Side-chain swaps in a minibinder against a DinB superfamily protein

The target was a DinB superfamily protein from Planctomycetota.

Target sequence: MISTKQLIEELQLNERLAMGLIDTIPAERFTEQPMGIRNHPAWILGHLRVSENTVYGLLTGGKSVCSEEEIAKFKVGSEPIADASMYPEKTELVEGYLEMHRLLIGALEDALPEVFTKKMDVERLISRFPTYGMFLVHVLAGHEGYHLGQLSTWRRVAGLASE

Starting binder sequence: MDFFDFLKLNDFGFKDLDDFFKNHYEDFDLDYDEIKKSLEKFKNGELNEKEYYKFLNIVEGFFYYFYFRYKILGKDKPKFFLFFL

Predicted structure:
Amino acid sequence: MISTKQLIEELQLNERLAMGLIDTIPAERFTEQPMGIRNHPAWILGHLRVSENTVYGLLTGGKSVCSEEEIAKFKVGSEPIADASMYPEKTELVEGYLEMHRLLIGALEDALPEVFTKKMDVERLISRFPTYGMFLVHVLAGHEGYHLGQLSTWRRVAGLASE
Amino acid sequence: MDFFDFLKLNDFGFKDLDDFFKNHYEDFDLDYDEIKKSLEKFKNGELNEKEYYKFLNIVEGFFYYFYFRYKILGKDKPKFFLFFL
């Protein structure tokens, strides 16, 4: 059974892994696409924040901390551009990612256990996610994990991984 | 042995990757047909260096996708996790 404690621990673990990788990436390289890798660190951090803002809304009855402009820049389907002027600075991106984690942890602490078994009622999600719990696991564990793996590979291909 | 050598020797994870792509490829801005071609080239050892790193970028993402989900869902870890742990 999905638990609030497990999801909070997962967010905290992912955050530590993310910061360990990001701390090794110079700010001026945040939009590079080495070997043609599409998703760069600037896009990944914004994308995680925007994607997780959707879960925040589900947990809080519709709250959002992302503007329409921010969502359009980082949503699924948006194109990462290898041009730093198109993105917030590294510090701002990191702060936004960490803020979303804090908001999600607070929302999870306030959530009733029944939210995890609630039948999915968002039309575009029903066919793939029977319950809110399955969507939360997909986004907060799976999707975040996926992009951390991309960040890890990006860092290695960029020549920033040490032996 | 690197990660791709492990996958080729064990043929492990290809079904899980295919099942994932069928159900979720749009969430990750992926083209299902292109991924299937890349997976087949990987199985046959036909990826060039650029193709290899682009595919590795996707596959390492999926490794962590499944790893963290298994932690939450309490399922047995796929054997390919042992290569990295």
């Amino acid at each position: 059974m999905i638990s609030t404690k497990q999801l909070i621990e997962e967010l905290q673990l992912n955050e530590r892994l993310a910061m360990g990788l990001i701390d090794t990436i110079p700010a001026e390289r945040f939009t590079e696409q080495p070997m043609g890798i599409r998703n760069h660190p600037a896009w990944i951090l914004g994308h995680l924040r925007v994607s997780e803002n959707t879960v925040y809304g589900l947990l809080t009855g519709g709250k959002s901390v992302c503007s329409e402009e921010e969502i359009a820049k980082f949503k699924v389907g948006s194109e990462p551009i290898a041009d730093a002027s198109m993105y917030p600075e590294k510090t701002e991106l990191v702060e936004g990612y960490l803020e979303m984690h804090r908001l999600l942890i607070g929302a999870l602490e306030d959530a009733l256990p029944e939210v995890f078994t609630k039948k999915m009622d968002v039309e575009r999600l029903i066919s793939r996610f029977p319950t809110y719990g399955m969507f939360l696991v997909h986004v907060l564990a799976g999707h975040e994990g996926y992009h951390l793996g991309q960040l890890s590979t990006w860092r290695r291909v960029a020549g920033l991984a040490s032996e | 042995m690197d990660f791709f050598d492990f996958l080729k020797l064990n043929d492990f994870g290809f079904k899980d990757l295919d099942d994932f792509f069928k159900n979720h490829y749009e969430d990750f801005d992926l083209d299902y047909d292109e991924i299937k071609k890349s997976l087949e080239k990987f199985k046959n050892g036909e990826l060039n260096e650029k193709e290899y790193y682009k595919f590795l970028n996707i596959v390492e993402g999926f490794f962590y996708y499944f790893y963290f989900r298994y932690k939450i869902l309490g399922k047995d870890k796929p054997k390919f996790f042992l290569f990295f742990l």

All structures and outcomes here came from computational prediction, and none was measured in an experiment.

The first mutant changed glutamate 60 to alanine in the binder's fourth helix. The glutamate had rested on target Gly149, hydrogen-bonded to Ser152 and Thr153, and formed a salt bridge with Arg156. Predicted affinity was essentially unchanged, so the starting design remained the running best. Alanine kept only the glycine contact, while binder Asn57 picked up a hydrogen bond to target Thr153. The glutamate's polar bonds may have barely repaid the cost of shedding its surrounding water.

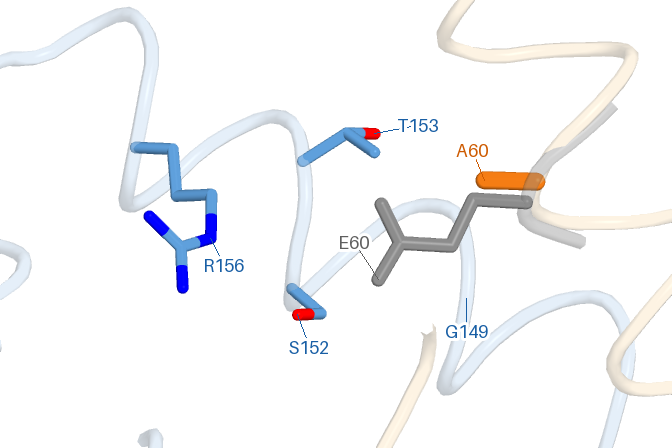
Glutamate 60 to alanine, with the old side chain gray, the new one orange, and target Gly149, Ser152, Thr153 and Arg156 blue. The close-ups each come from a single predicted structure, whose polar contacts are dashed; some don't hold up in repeat predictions, and the text doesn't count them.

A turn away, asparagine 57 to lysine replaced a residue that lay against target Ile37, Gln150 and Thr153 and hydrogen-bonded to both the backbone and side chain of Gln150. Predicted affinity was far lower, and the swap was dropped. The binder could no longer be placed reliably on the target. A short amide can both donate and accept hydrogen bonds, and a long, charged lysine probably could not fill that role.

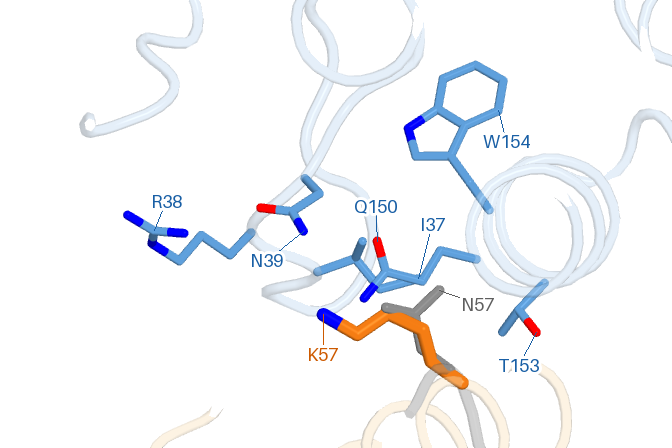
Asparagine 57 to lysine, with target residues including Ile37, Gln150 and Thr153.

Tyrosine 65 to histidine altered a ring on the same helix that touched target His138 and Gly142 and hydrogen-bonded to His138. The swap was predicted to be deleterious. Histidine bonded to the backbone of target Gly142 and met Tyr146, but lost His138, suggesting that tyrosine's longer reach mattered.

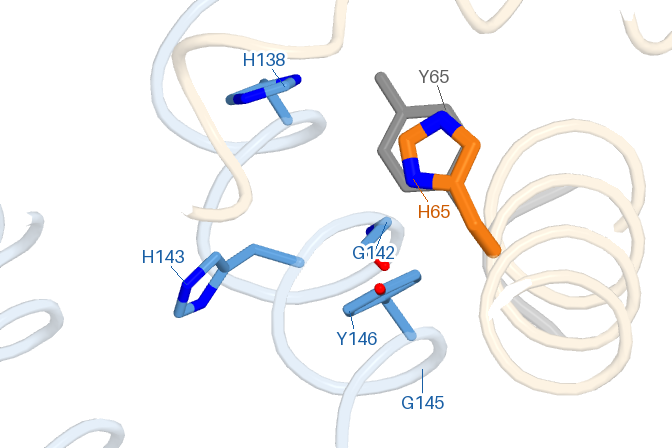
Tyrosine 65 to histidine, near target His138, Gly142 and Tyr146.

Glutamate 49 to isoleucine changed a residue early in the fourth helix, beside target Met35. This was predicted to be neutral and was not kept. Isoleucine touched the same methionine, so a more hydrophobic side chain apparently had little to add there.

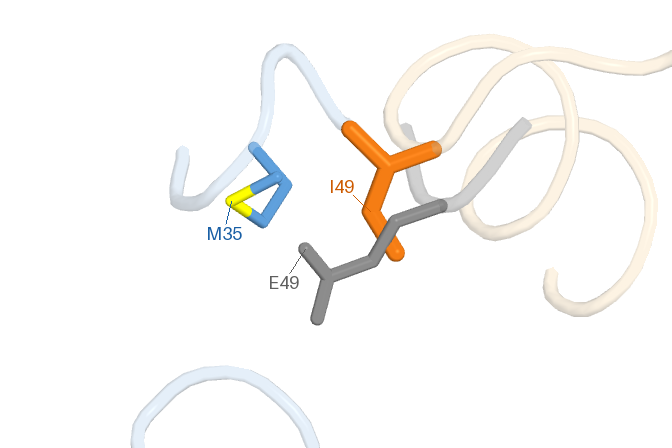
Glutamate 49 to isoleucine, beside target Met35.

In the middle of that helix, phenylalanine 62 to isoleucine replaced a ring that only grazed target Tyr146. Predicted affinity was higher, and this mutant became the running best. Isoleucine settled against the tyrosine, perhaps because its compact, branched shape fitted where the larger, flat ring could not.

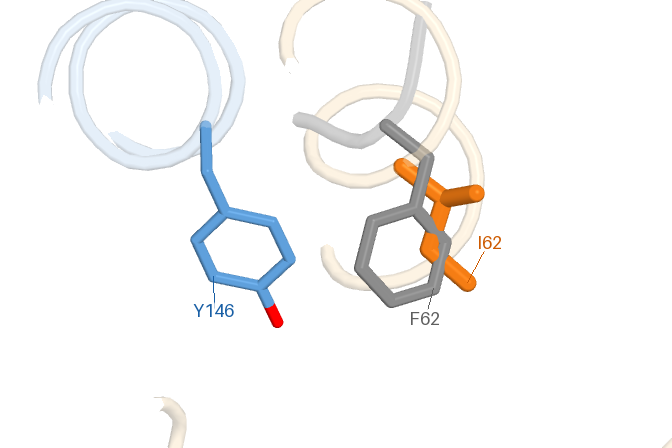
Phenylalanine 62 to isoleucine, beside target Tyr146.

The next mutant combined aspartate 29 to alanine with lysine 54 to valine. The aspartate, in a loop, had formed a salt bridge with target Arg38 and a hydrogen bond to the Gly77 backbone, while the lysine, in the fourth helix, touched target Gly36. Predicted affinity stayed about level, and neither swap was kept. Alanine made no lasting contact and valine still met the glycine. The loop's polar bonds were perhaps dispensable, or offset by new contacts from binder Tyr65 and Lys71.

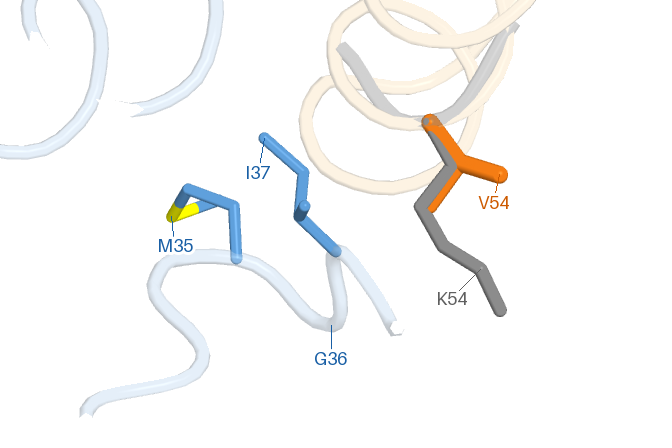
Lysine 54 to valine, with target Met35, Gly36 and Ile37.

Phenylalanine 28 to methionine and leucine 30 to arginine came together in that loop. The phenylalanine had lain against target His138, His143 and Tyr146, while the leucine just brushed Tyr146. The pair was predicted to be deleterious. Methionine retained only Tyr146. Arginine formed a salt bridge with target Glu79 and bonded to the backbone of Gly77 and Ser78, but sat near the positive Arg38, which lost its salt bridge to binder Asp29. Lost ring packing, charge repulsion or both may have outweighed the new bonds.

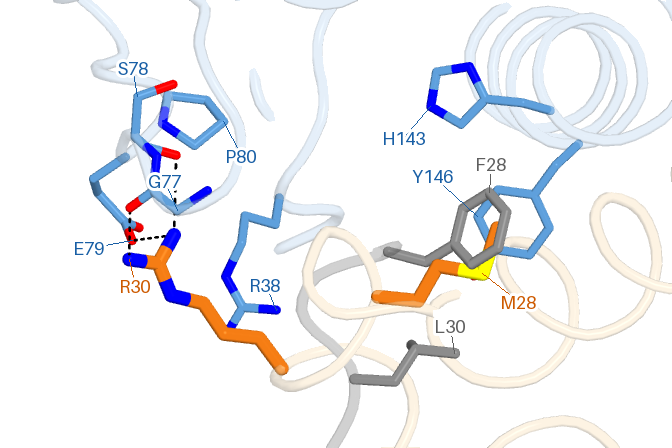
Phenylalanine 28 to methionine and leucine 30 to arginine, near target Arg38, Glu79, His143 and Tyr146.

Histidine 24 to leucine was paired with tyrosine 53 to leucine. The loop histidine had hydrogen-bonded to target Arg128 and touched Phe129 and His138, and the fourth-helix tyrosine lay on target Met35 and Val157. Predicted affinity was lower. Binder Leu24 scarcely reached the histidine's partners, whereas Leu53 kept both of the tyrosine's. A leucine may have covered that hydrophobic patch less fully than a ring, but the two effects could not be separated.

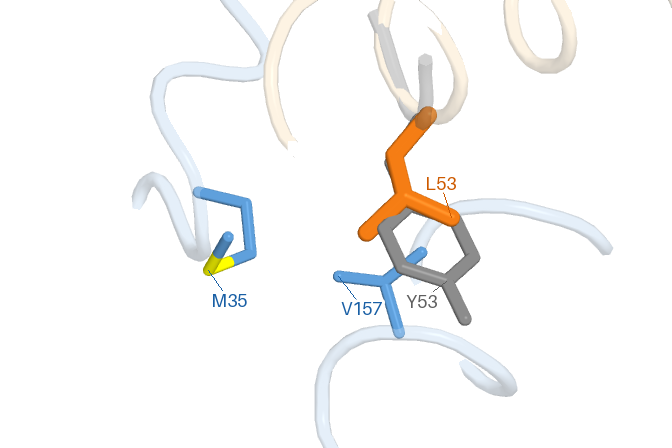
Tyrosine 53 to leucine, with target Met35 and Val157.

Isoleucine 58 to lysine changed a fourth-helix residue in only glancing contact with target Tyr146. The mutant had lower predicted affinity. Lysine made the same faint contact, so the interface offered no explanation. The charge may have disturbed the binder's own packing.

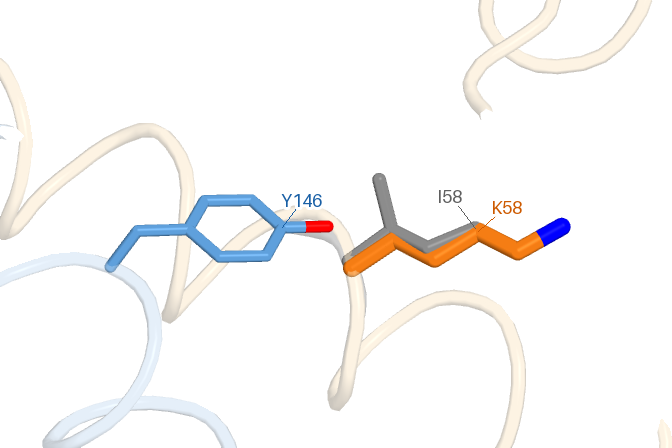
Isoleucine 58 to lysine, near target Tyr146.

Tyrosine 53 to methionine, at the position facing target Met35 and Val157, came with leucine 85 to valine at the binder's C terminus, which had no stable target contact. Together they were predicted to be deleterious. Methionine kept both partners and valine gained none, leaving the cause unclear. A preference for a ring at binder position 53 would fit both replacements, though neither was made alone.

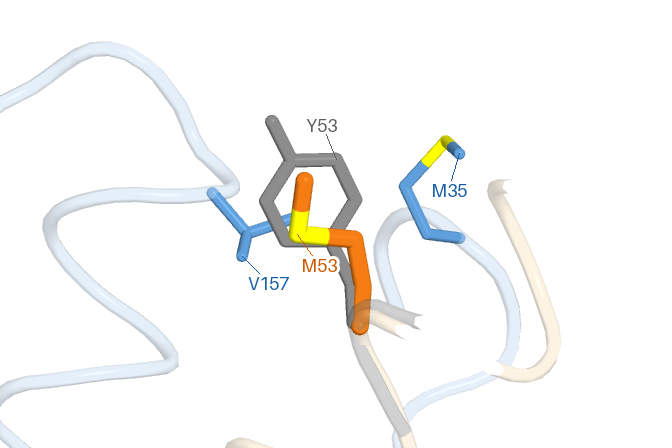
Tyrosine 53 to methionine, with target Met35 and Val157.

Another mutant joined isoleucine 62 to phenylalanine with tyrosine 64 to glutamate. The isoleucine had pressed on target Tyr146, and the nearby binder tyrosine covered target Gly145 and Gly149. Predicted affinity was lower, so binder Ile62 stayed. The restored phenylalanine again hardly reached Tyr146, while glutamate still met both glycines. Glycines leave a flat helix surface that may suit a ring, but undoing the earlier gain could have explained the result by itself.

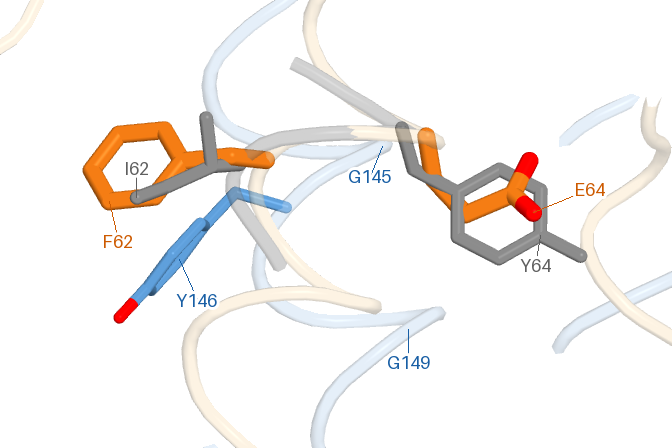
Isoleucine 62 to phenylalanine and tyrosine 64 to glutamate, with target Gly145, Tyr146 and Gly149.

Histidine 24 to asparagine was combined with lysine 54 to glutamine. The histidine had engaged target Arg128, Phe129 and His138, and the lysine only Gly36. The combination was predicted to be beneficial, and both swaps joined Ile62 in the running best. Asparagine merely skimmed His138, but glutamine touched target Gly36 and Ile37 and hydrogen-bonded to the Met35 backbone. Target Arg156 also gained a salt bridge with binder Asp5, although binder Lys8 brought a like charge close. The glutamine's backbone bond was a plausible contributor, but neither swap could be credited alone.

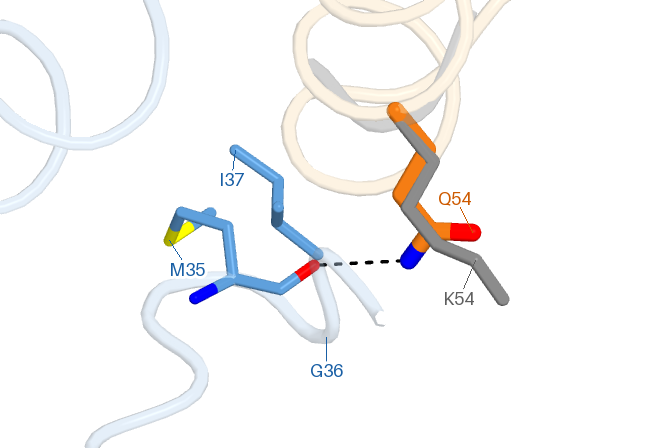
Lysine 54 to glutamine, with target Met35, Gly36 and Ile37.

Phenylalanine 28 to leucine replaced the loop ring, which now rested on target His143 and Tyr146. Predicted affinity was lower than for the new running best. Leucine held Tyr146 but lost His143, as methionine had. Spanning both target rings probably took a broad aromatic side chain, with hydrophobicity alone falling short.

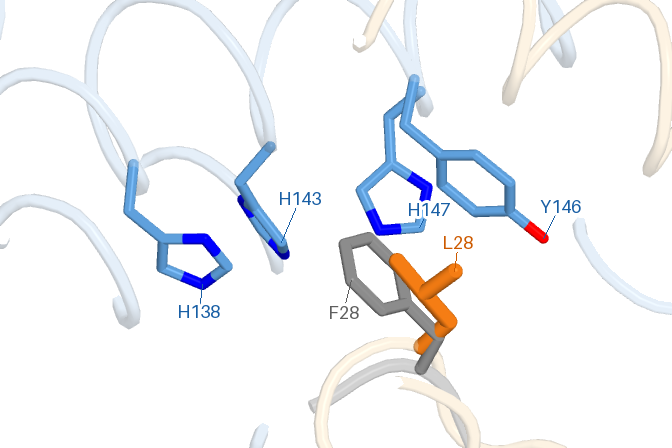
Phenylalanine 28 to leucine, with target His138, His143, Tyr146 and His147.

Glutamate 60 to isoleucine and phenylalanine 63 to isoleucine both lay in the fourth helix. The glutamate had contacted target Gly149, Ser152 and Arg156, while the phenylalanine had no consistent target partner. This mutant was predicted to be deleterious. Binder Ile60 kept only Gly149, Ile63 stayed off the target, and binder Asp5 and Leu56 lost their contacts. Since alanine had earlier been tolerated at position 60, the branched side chain there or the missing ring at 63 seemed likelier causes than the lost polar bonds.

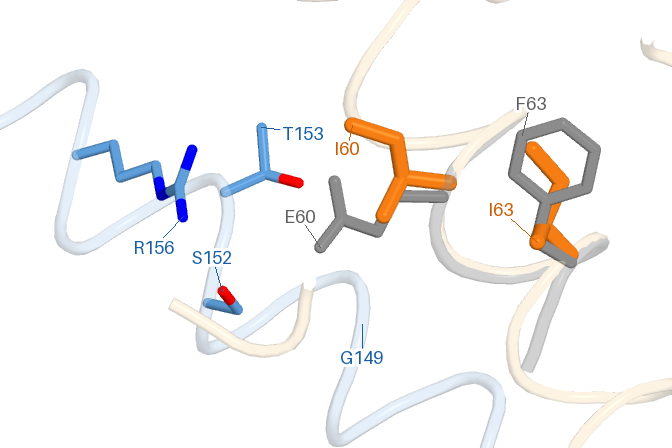
Glutamate 60 to isoleucine and phenylalanine 63 to isoleucine, with target Gly149, Ser152, Thr153 and Arg156.

In the third helix, isoleucine 35 to phenylalanine changed a residue with no persistent target contact. Predicted affinity came out lower. The phenylalanine made none either, yet salt bridges from binder Asp5 to target Arg156 and from binder Glu26 to target Arg128 disappeared. The extra bulk may have shifted the binder's fold.

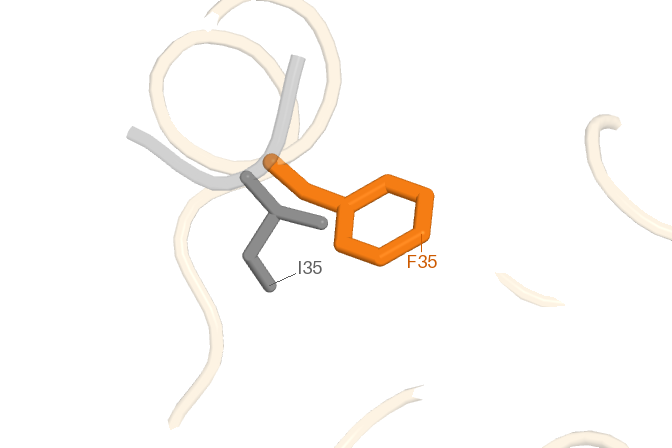
Isoleucine 35 to phenylalanine, with no target residue near enough to draw.

Phenylalanine 28 to leucine returned alongside lysine 50 to glutamate. The ring had spanned target His143 and Tyr146, and the fourth-helix lysine touched target Met35. The pair lowered predicted affinity. Leucine again lost His143, binder Phe20 lost target Tyr146, and glutamate stayed on Met35. The loop swap had been deleterious alone, so the charge reversal evidently failed to rescue it.

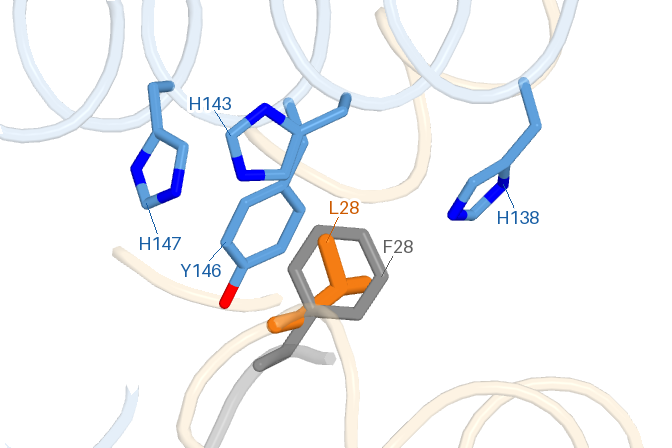
Phenylalanine 28 to leucine, near target His138, His143, Tyr146 and His147.

Phenylalanine 28 to leucine was then paired with leucine 85 to phenylalanine, changing the same loop ring and the terminal residue that lacked a regular target partner. Predicted affinity was much lower. Target His143 was lost again, and binder Phe85 found no lasting contact. The drop exceeded that for the loop swap alone, suggesting an added cost at the terminus that the contacts did not clearly explain.

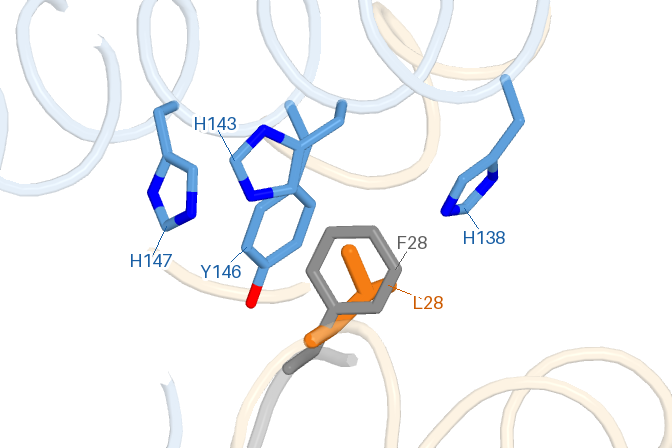
Phenylalanine 28 to leucine, among target His138, His143, Tyr146 and His147.

Isoleucine 58 to lysine was repeated on the updated running best, where the isoleucine still only brushed target Tyr146. It was predicted to be deleterious and was discarded. Lysine kept that marginal contact, while binder Leu30 gained target Tyr146 and binder Asp29 lost target Gly77. The same outcome in two backgrounds hinted that the isoleucine supported the binder's own structure.

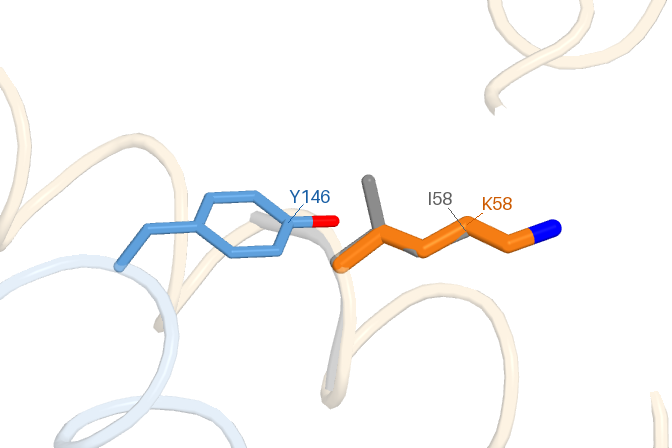
Isoleucine 58 to lysine, beside target Tyr146.

The best design overall carried histidine 24 to asparagine, lysine 54 to glutamine and phenylalanine 62 to isoleucine, and its predicted affinity was far higher than that of the start.

Final binder sequence: MDFFDFLKLNDFGFKDLDDFFKNNYEDFDLDYDEIKKSLEKFKNGELNEKEYYQFLNIVEGIFYYFYFRYKILGKDKPKFFLFFL

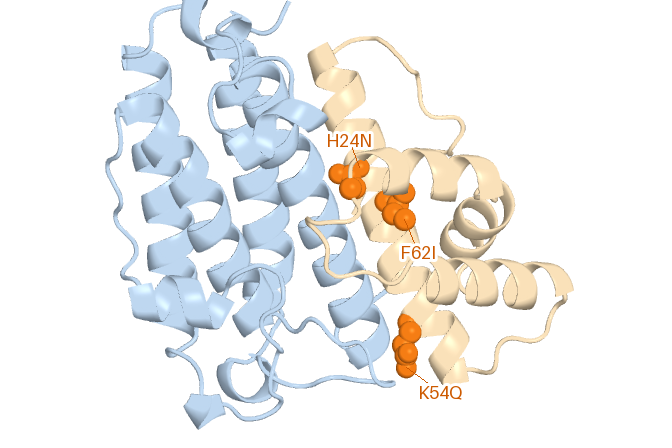
The whole final complex, with the target pale blue, the binder pale orange and the side chains that differ from the start as orange spheres.

Against this target, the predictions favored a long binder helix supported by a loop. In the helix, they favored Asn57 as a small amide bonded to target Gln150, Tyr65 reaching target His138, and a branched, hydrophobic Ile62 against target Tyr146. In the loop, they favored an aromatic Phe28 across target His143 and Tyr146. Binder Gln54, bonded to the target's Met35 backbone, was favored together with Asn24. The case for rings at binder positions 53 and 64 was less certain, resting on paired swaps. Binder Phe68, Ile72 and Leu73 supplied further hydrophobic contacts but were never varied.

The binder's acidic residues at 29, 49 and 60 each tolerated a replacement, so a modelled salt bridge was not necessarily a valuable one. The predictions disfavored lysine at binder position 58 and especially 57, histidine at 65, and nonaromatic replacements at 28. They also argued against extra bulk at 35 and probably 85, even though neither position held a steady contact with the target.